Client: The target is a ferredoxin from Pseudomonadota, and the site spans strands, loops and a short helical stretch. The binder is an antibody Fv.

Target sequence: MYVILSSKPGQFRTELVEGLVAVEAYDYLFYGRRTAHFVIAEIAHPVKVKVVEEFGEDVDAASRPAPTINYVPSKFLEQFDTLQGARDALTRLATFGSMDITLAKRDVHARDWRAND

Starting design: VH: EVQLQESGPSLVKPSQTLSLTCSVTGDSLSILAGSWIRKFPGNKLEYMGYIKLSGSAGYHPSLKSRISITRDTSKNQHYLQLSSVTTEDTATYYCANVILQYWGEGTLVTVSA VL: DIVLTQSPATLSVTPGDSVSLSCRASQSVSDYLHWYQQKSHESPRLLIKYVSTRESGIPSRFSGSGSGTDFTLSINSVETEDFGMYFCQQDYDELDTFGGGTKLEIK

Structure prediction before any mutation:
């Protein structure tokens, strides 16, 4: 069983938790700019994933509130029986429409991804 | 500030389709797709279903043949359609995020001839 | 469906009393058990998430306990603003369910 963990820079990040094994990672590039980050992870049993609020670059760090943290049951994540099924789902995102959209594969060993700064 | 607001008709005739819209403002947690809940007369709550970011939905088994939940991420909205309604579908309808942390104000829908 | 059975159906109390509300699940829901308050003409309000974690802004007189199938919401020294309906909810299996509710009313 595989799930896709989605993150959007300046909005939220979804963190790996115990019980998930990251397999592949991708940046979703819209006209060369990263607008999302995806991690395909193997899951053996239900978990709660950690979803952390992120603020955009134009929000002053001194004036922003503490980020909200939500624990979201894994049943609300996209789930696939096979790794190829998960890859196919991401590929469909990249081929939709006539816009300049690219999925760029990333090193999964860097498990603590960050928004660009 | 997160705000959810239901909109749609307050009166629907039996056998018609009930259609509601949930509009979300202030919430950047678009990965937390939407859900619909209703409260019957007598204070009983029923979780109707949810929709994921991909457009995949999960439904209450008793509603599965008549319910459709869809979304438009560009408008930050999700939608409820309940077909073949009867007077037993008279309830206050709420939208919420999938972890039920933020709820709309609710909208009373009456099914009456 | 996982059935959540709340008891009692009604609690009549005087402000200052301490009370406990019960929620029993038909099968284990692990710690995926949450508590809501709903006052007349209002939307449900999340009080306690994951058995015992208070939502931001919830007074410390509210607390939760339990595990697996048996859960309790405790209100220490009930205040007049606490009267209303209380629901438990689980999101463990494919579809969320709610308990039938406990009405907390003034004696």
């Amino acid at each position: 069983m595989y799930v896709i963990l989605s993150s959007k820079p300046g909005q939220f990040r979804t963190e790996l938790v115990e019980g998930l094994v990251a397999v592949e990672a991708y940046d979703y590039l819209f006209y060369g700019r990263r607008t999302a980050h995806f991690v395909i992870a193997e899951i053996a049993h239900p978990v709660k994933v950690k979803v952390v609020e992120e603020f955009g670059e134009d929000v002053d760090a001194a004036s922003r509130p503490a980020p909200t943290i939500n624990y979201v049951p894994s049943k609300f994540l996209e789930q696939f029986d096979t790794l190829q099924g998960a890859r196919d789902a991401l590929t469909r995102l990249a081929t939709f429409g006539s816009m300049d959209i690219t999925l760029a594969k990333r090193d999964v060993h860097a498990r603590d991804w960050r928004a660009n700064d | 500030e997160v705000q959810l607001q239901e909109s749609g008709p307050s009166l629907v005739k039996p056998s018609q389709t009930l259609s509601l819209t949930c509009s979300v403002t202030g919430d950047s947690l678009s990965i937390l797709a939407g859900s619909w809940i209703r409260k019957f007369p007598g204070n009983k709550l029923e979780y109707m279903g949810y929709i994921k970011l991909s457009g995949s939905a999960g439904y209450h088994p008793s509603l599965k043949s008549r319910i459709s939940i869809t979304r438009d991420t560009s408008k930050n909205q999700h939608y409820l359609q309940l077909s073949s309604v009867t007077t037993e579908d008279t309830a206050t309808y709420y939208c919420a995020n999938v972890i039920l942390q933020y709820w709309g104000e609710g909208t009373l829908v009456t099914v009456s001839a | 469906d996982i059935v959540l059975t709340q008891s009692p159906a009604t609690l009549s109390v005087t402000p200052g009393d301490s009370v406990s509300l019960s929620c029993r699940a038909s099968q284990s829901v692990s710690d995926y058990l949450h508590w809501y308050q709903q006052k007349s003409h209002e939307s449900p309000r999340l009080l306690i998430k994951y058995v015992s974690t208070r939502e931001s802004g919830i007074p410390s007189r509210f607390s939760g306990s339990g595990s697996g199938t048996d859960f309790t919401l405790s209100i220490n020294s009930v205040e007049t603003e606490d009267f209303g309906m209380y629901f438990c909810q689980q999101d463990y299996d494919e579809l969320d369910t709610f308990g039938g509710g406990t009405k907390l009313e003034i004696k």

How do they meet?

Consultant: The structures and outcomes here are all computed predictions, not laboratory measurements. Numbering is sequential along each chain, with HC and LC marking the binder's heavy and light chains. At the start, the HC covers target Phe12, Asn70, Val72 and Lys75 through Glu78, while the LC meets target Lys48, Tyr71, Pro73 and Lys75.

Client: The first trial pairs HC Leu29Ile with HC Tyr50Pro. The leucine rests against target Phe12, the tyrosine against target Phe76. What happens?

Consultant: Predicted affinity falls, and no reliable pose emerges. Altered branching or the lost aromatic ring could disturb packing, but their effects cannot be separated.

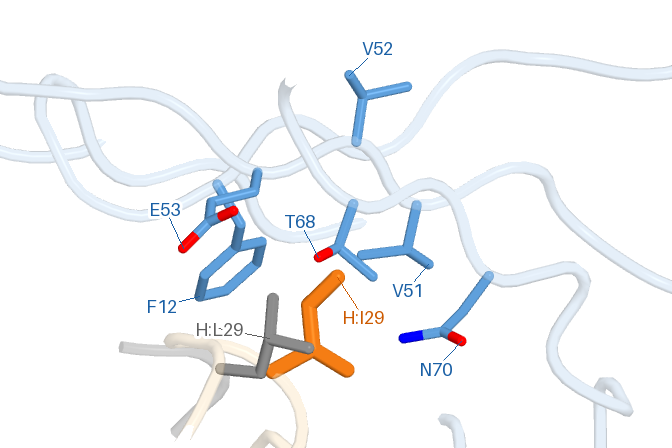
HC Leu29Ile near target Phe12 and Val51, with the old side chain gray, the new one orange and target residues blue. The close-ups each come from a single predicted structure, whose polar contacts are dashed; the discussion ignores those that don't recur across predictions.

Client: What about LC Tyr50Leu? This CDR-L2 tyrosine lies against target Lys48 and Tyr71 and hydrogen-bonds to the latter's backbone.

Consultant: The variant is less likely to bind, by the model. Its placement is uncertain, but leucine lacks the flat ring and the hydroxyl, so hydrophobicity alone seems insufficient.

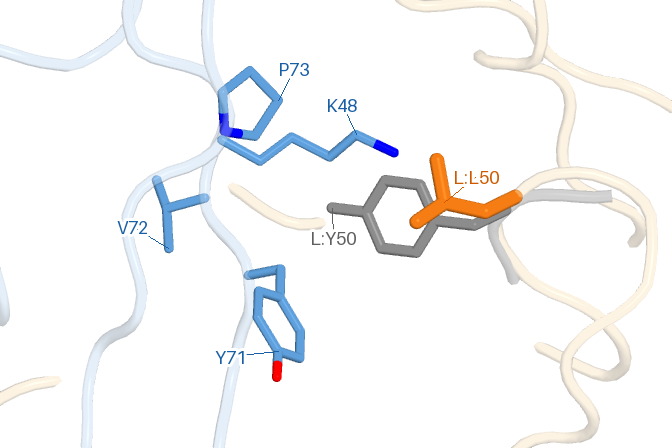
LC Tyr50Leu laid onto the earlier pose, beside target Lys48 and Tyr71.

Client: And HC Tyr50Pro with HC Lys52Arg? The tyrosine touches target Phe76; the lysine touches target Glu78 and hydrogen-bonds to the target backbone at Lys75 and Leu77.

Consultant: Predicted affinity is about level, so the start remains the baseline. Both new residues contact target Phe76, and arginine keeps the bond to Lys75. The Leu77 bond goes, as does HC Ser54's backbone bond to target Glu78. New packing may offset those losses.

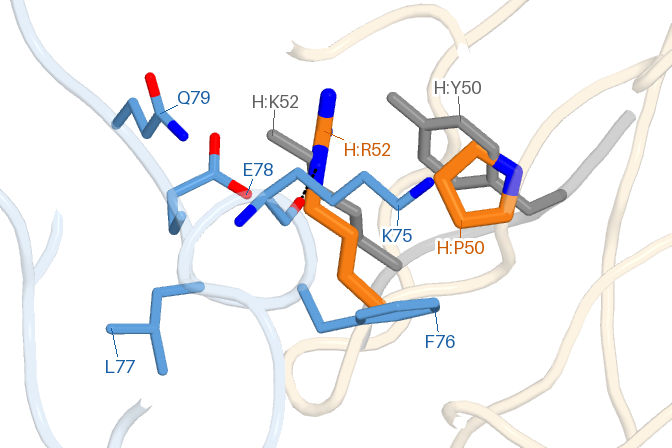
HC Lys52Arg and Tyr50Pro beside target Lys75 through Gln79.

Client: LC Tyr32, in CDR-L1, sits against target Lys48 and Pro73. How does LC Tyr32Arg fare?

Consultant: It lowers predicted affinity and leaves the pose unresolved. A positive charge beside the target's lysine is plausibly a poor exchange for ring packing.

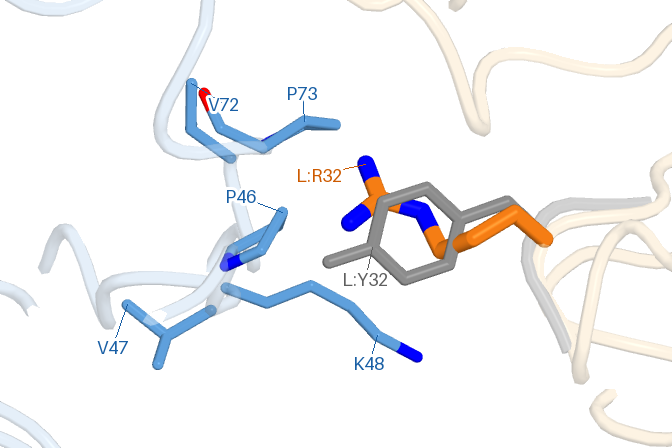
LC Tyr32Arg laid onto the earlier pose, near target Lys48 and Pro73.

Client: Next come LC Tyr50Asn and Asp96Gln. The tyrosine contacts target Lys48 and Tyr71, and the aspartate forms a salt bridge with target Lys75.

Consultant: By the model, binding is less likely, with no dependable geometry. Asparagine gives up the ring and glutamine the charge; either could be responsible.

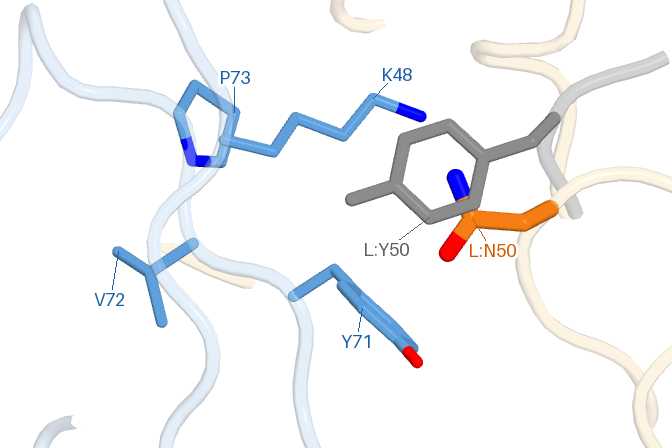
LC Tyr50Asn near target Lys48 and Tyr71.

Client: What does LC Tyr32Asn do, replacing the ring against target Lys48 and Pro73?

Consultant: Predicted affinity falls. The new contacts are unclear, but asparagine is neutral, so repulsion cannot explain both results at this position. Lost packing could.

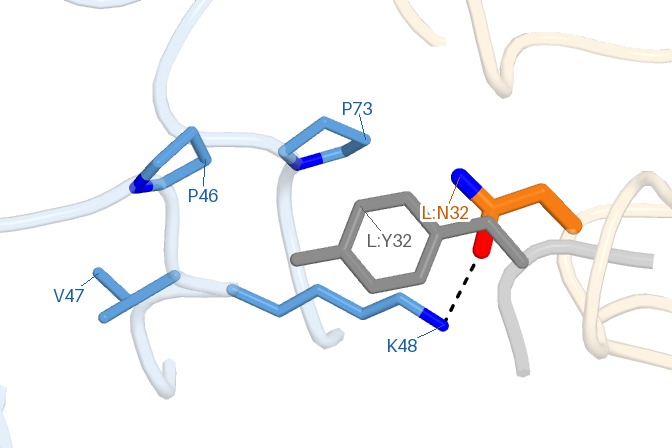
LC Tyr32Asn near target Lys48 and Pro73.

Client: In CDR-L3, LC Asp93 makes a backbone hydrogen bond to target Lys75. What follows from LC Asp93Pro?

Consultant: Predicted affinity rises, and this becomes the baseline. Proline nestles against target Pro46, while LC Tyr92 and Glu94 gain backbone bonds to target Lys75. Its rigid ring may hold the loop in a shape that points carbonyls toward that lysine.

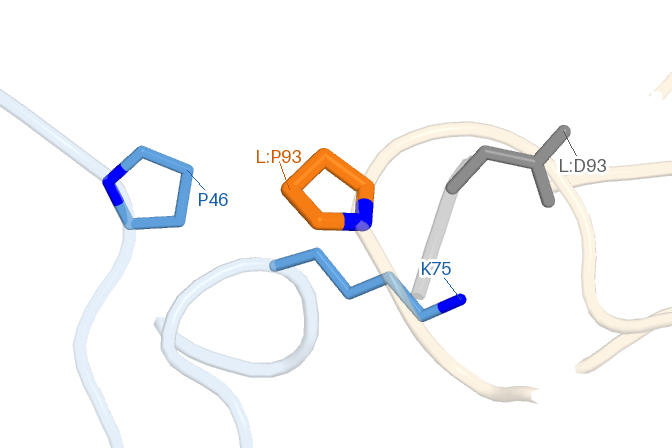
LC Asp93Pro with target Pro46 and Lys75.

Client: Then HC Asp27Gly with LC Tyr92Thr? The aspartate has no consistent target contact; the tyrosine has that backbone bond to target Lys75.

Consultant: The model makes binding far less likely. Threonine keeps the bond and glycine makes no lasting contact, so the contacts do not explain the drop.

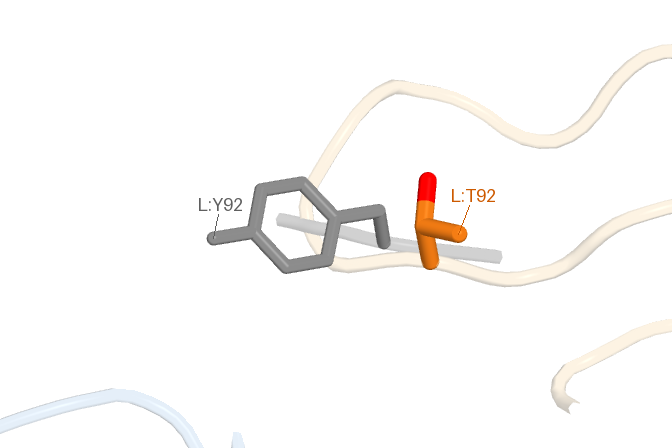
LC Tyr92Thr, with no target residue close enough to draw.

Client: How about HC Leu32Lys and Tyr50Asn? In this baseline, the leucine grazes target Lys8 and the tyrosine leans on target Phe76.

Consultant: Predicted affinity falls sharply, without a trustworthy pose. Like charges near target Lys8, lost aromatic cover on Phe76, or both may contribute.

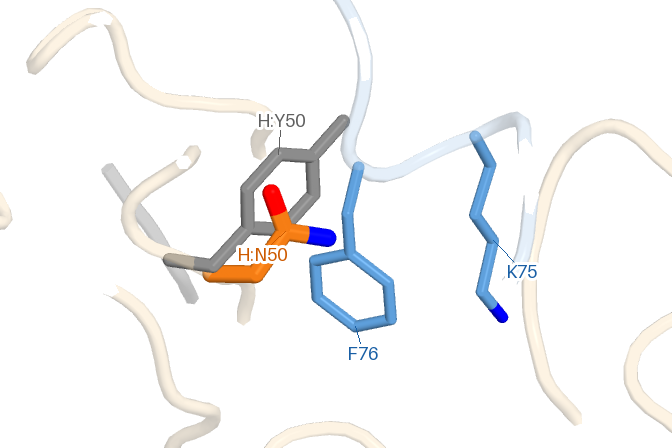
HC Tyr50Asn near target Lys75 and Phe76.

Client: HC Leu29 just brushes target Val51, and HC Val98, in CDR-H3, presses on target Phe76. What of HC Leu29Gln with Val98Tyr?

Consultant: That pair is much less likely to bind, by the model, which cannot place it reliably. Tyrosine may crowd the target's phenylalanine, though glutamine could also unsettle CDR-H1.

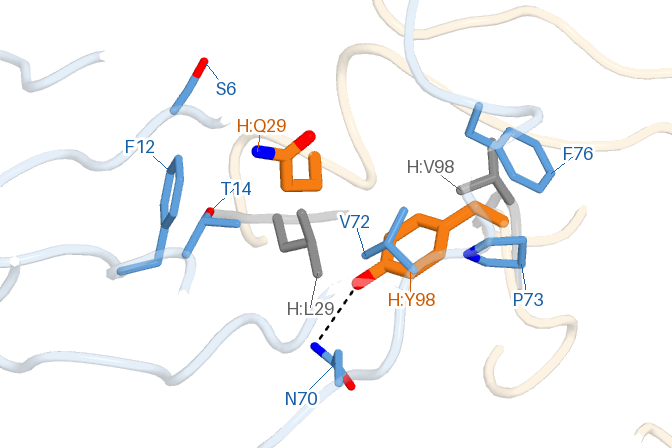
HC Val98Tyr and Leu29Gln with target Phe12, Val72 and Phe76.

Client: Take LC Tyr32Gly with Asp96Gln, changing the ring on target Lys48 and Pro73 and the salt bridge to target Lys75.

Consultant: There is a large fall in predicted affinity, and the arrangement is uncertain. Removing a whole side chain and neutralizing a charge probably leaves both target lysines less well accommodated.

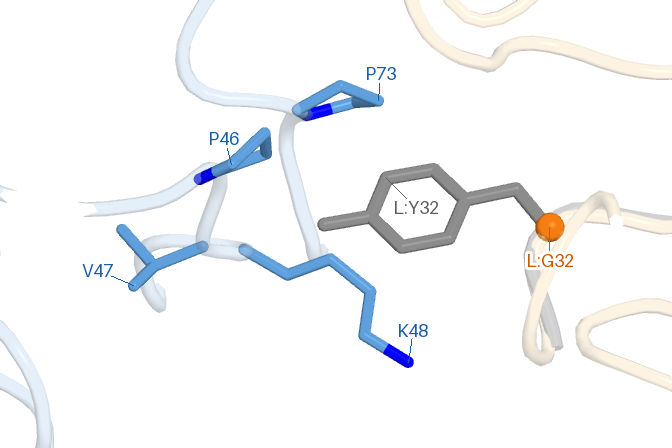
LC Tyr32Gly laid onto the earlier pose, near target Lys48 and Pro73.

Client: And HC Val98Thr with LC Tyr50His? The valine meets target Phe76, the tyrosine target Lys48 and Tyr71.

Consultant: Predicted affinity falls steeply, with no clear pose. Threonine brings a hydroxyl to a nonpolar contact, and histidine has less reach than tyrosine. Either might matter.

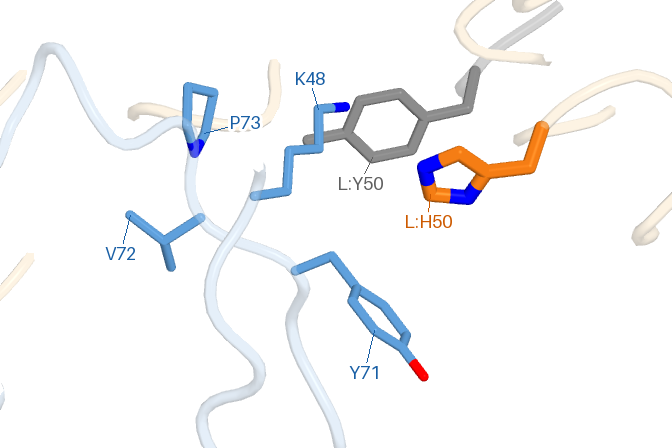
LC Tyr50His beside target Lys48 and Tyr71.

Client: What about HC Lys52Arg with LC Tyr50Arg? The lysine runs along target Lys75 through Glu78, and the tyrosine lies on target Lys48 and Tyr71.

Consultant: Binding becomes far less likely, by the model, and the contacts cannot be assigned. Suspicion falls on the LC arginine near target Lys48, since the HC substitution is tolerated in an earlier pairing, but neither is isolated.

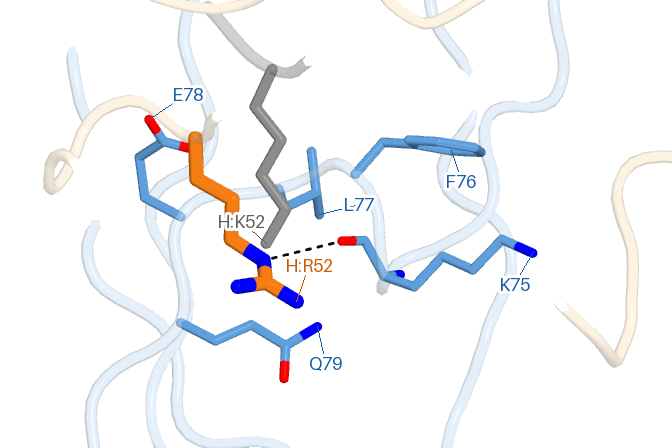
HC Lys52Arg beside target Lys75 through Gln79.

Client: LC Tyr32Asp puts a negative charge where the ring meets target Lys48 and Pro73. What is the result?

Consultant: Predicted affinity falls a long way, and no convincing pose appears. Aspartate could in principle pair with the lysine, but this spot seems to need a broad surface against the target's proline and lysine carbons.

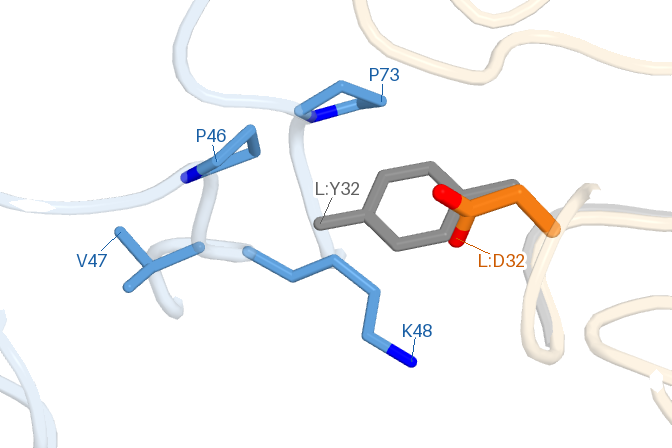
LC Tyr32Asp laid onto the earlier pose, near target Lys48 and Pro73.

Client: Consider HC Lys52Trp and Val98Trp. The lysine bonds to the target backbone at Lys75 and Leu77, and both old residues touch target Phe76.

Consultant: By the model, this variant is far less likely to bind. Its pose is unsettled; the bulky rings may not fit, and tryptophan lacks lysine's flexible reach to backbone carbonyls.

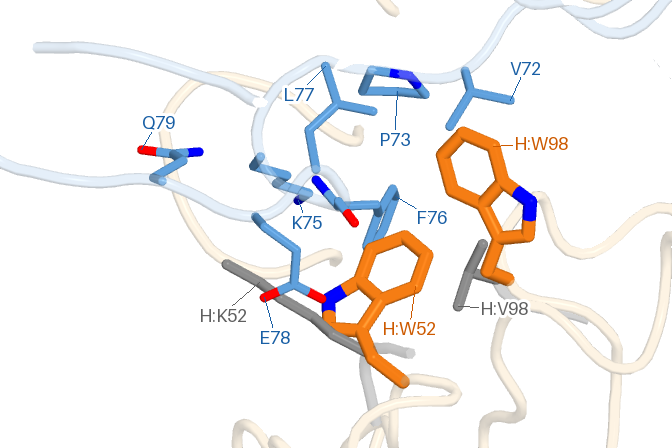
HC Lys52Trp and Val98Trp laid onto the earlier pose, around target Lys75, Phe76 and Leu77.

Client: Now HC Leu53Glu with LC Glu94Lys. The old residues make backbone hydrogen bonds to target Glu78 and Lys75, respectively.

Consultant: Together they raise predicted affinity, and both join the baseline. HC Glu53 only skims target Glu78, while LC Lys94 keeps the backbone bond. These contacts do not explain the gain, especially as each new residue neighbors a like charge.

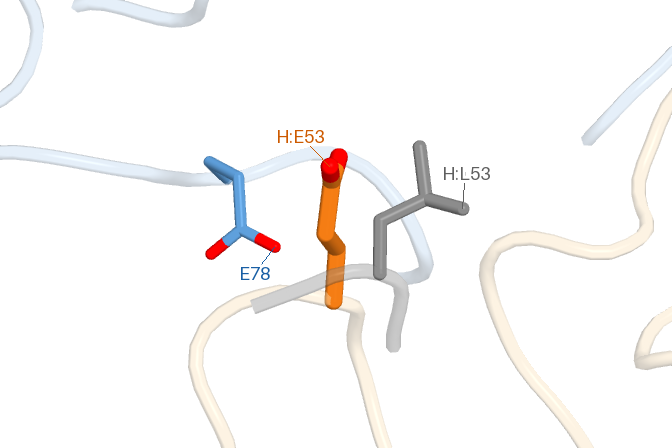
HC Leu53Glu beside target Glu78.

Client: What does LC Tyr50Lys do to the tyrosine's hold on target Lys48 and Tyr71?

Consultant: Predicted affinity falls heavily. Lysine still touches target Tyr71 but loses the backbone bond and the Lys48 contact, and LC Asp31 loses its salt bridge to target Lys48. LC His34 now bonds to that lysine, and LC Lys49 reaches target Tyr71 and the Ile69 backbone. The rearrangement apparently cannot replace what tyrosine supplies.

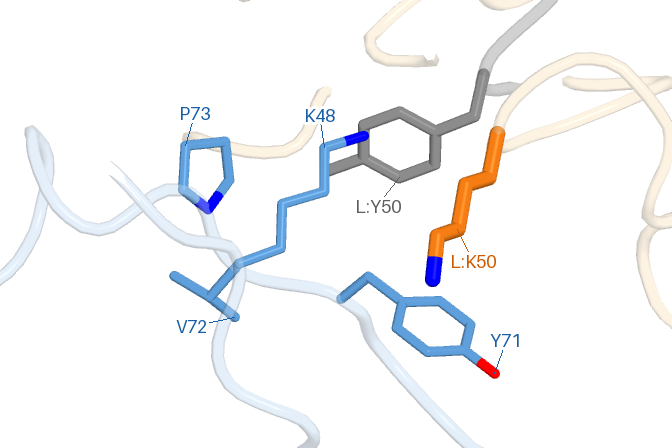
LC Tyr50Lys near target Lys48 and Tyr71.

Client: And HC Ser28Leu with Gly58Lys? The serine lightly touches target Phe12; the glycine has no regular target contact.

Consultant: This design is more likely to bind, by the model, and becomes the baseline. Neither new residue keeps a target contact, but HC Tyr50 gains a hydrogen bond to the backbone of target Lys75. An indirect shift in the loops is plausible, from either substitution.

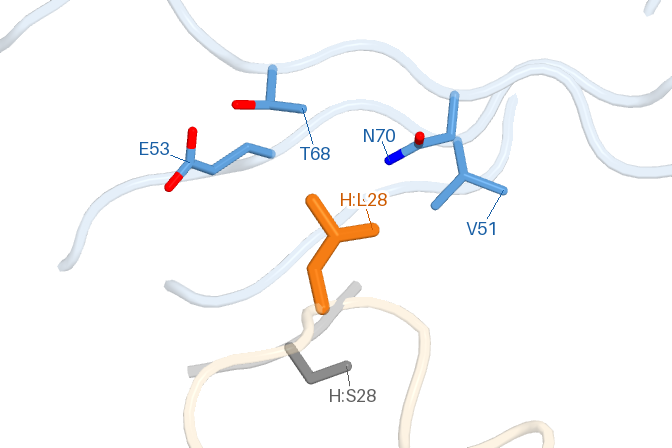
HC Ser28Leu with target Val51, Glu53, Thr68 and Asn70.

Client: Which design is best overall?

Consultant: That one, carrying HC Ser28Leu, Leu53Glu and Gly58Lys with LC Asp93Pro and Glu94Lys. Its predicted affinity is far above the start's, and its interface is modelled with confidence.

Final design: VH: EVQLQESGPSLVKPSQTLSLTCSVTGDLLSILAGSWIRKFPGNKLEYMGYIKESGSAKYHPSLKSRISITRDTSKNQHYLQLSSVTTEDTATYYCANVILQYWGEGTLVTVSA VL: DIVLTQSPATLSVTPGDSVSLSCRASQSVSDYLHWYQQKSHESPRLLIKYVSTRESGIPSRFSGSGSGTDFTLSINSVETEDFGMYFCQQDYPKLDTFGGGTKLEIK

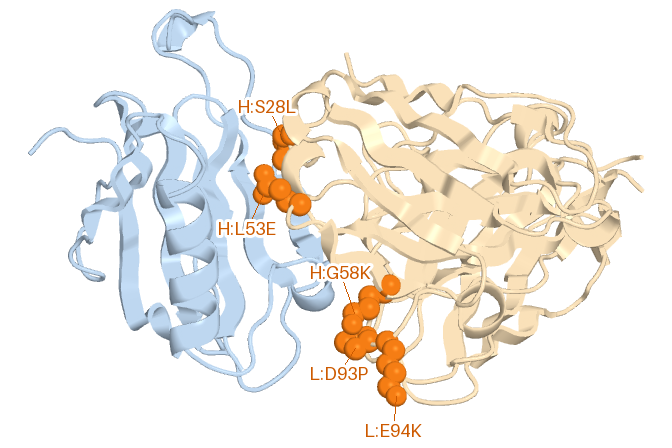
The final complex, with the target pale blue, the binder pale orange and side chains that differ from the start as orange spheres.

Client: So what does this target want from a binder?

Consultant: The predictions favor tyrosines at LC 32 and 50, covering target Lys48, Tyr71 and Pro73, with LC Asp31 supplying the opposite charge. For target Lys75, they favor backbone hydrogen bonds from LC 91, 92 and 94, an acid at LC 96, and a neighboring proline at LC 93 against target Pro46.

In the favored model, HC Tyr50 and compact, nonpolar Val98 flank target Phe76. HC Ile99 covers target Asn70 and Val72, HC Ile31 meets target Phe12, and HC Lys52 through Ser54 hydrogen-bond along target Leu77 and Glu78. The HC preferences are less certain, because those substitutions all come in pairs.

The predictions argue most clearly against replacing either of those LC tyrosines, and more tentatively against neutralizing LC Asp96 or making HC 98 bulky or polar. They favor keeping this core and adjusting the surrounding loops, though even peripheral substitutions can be costly.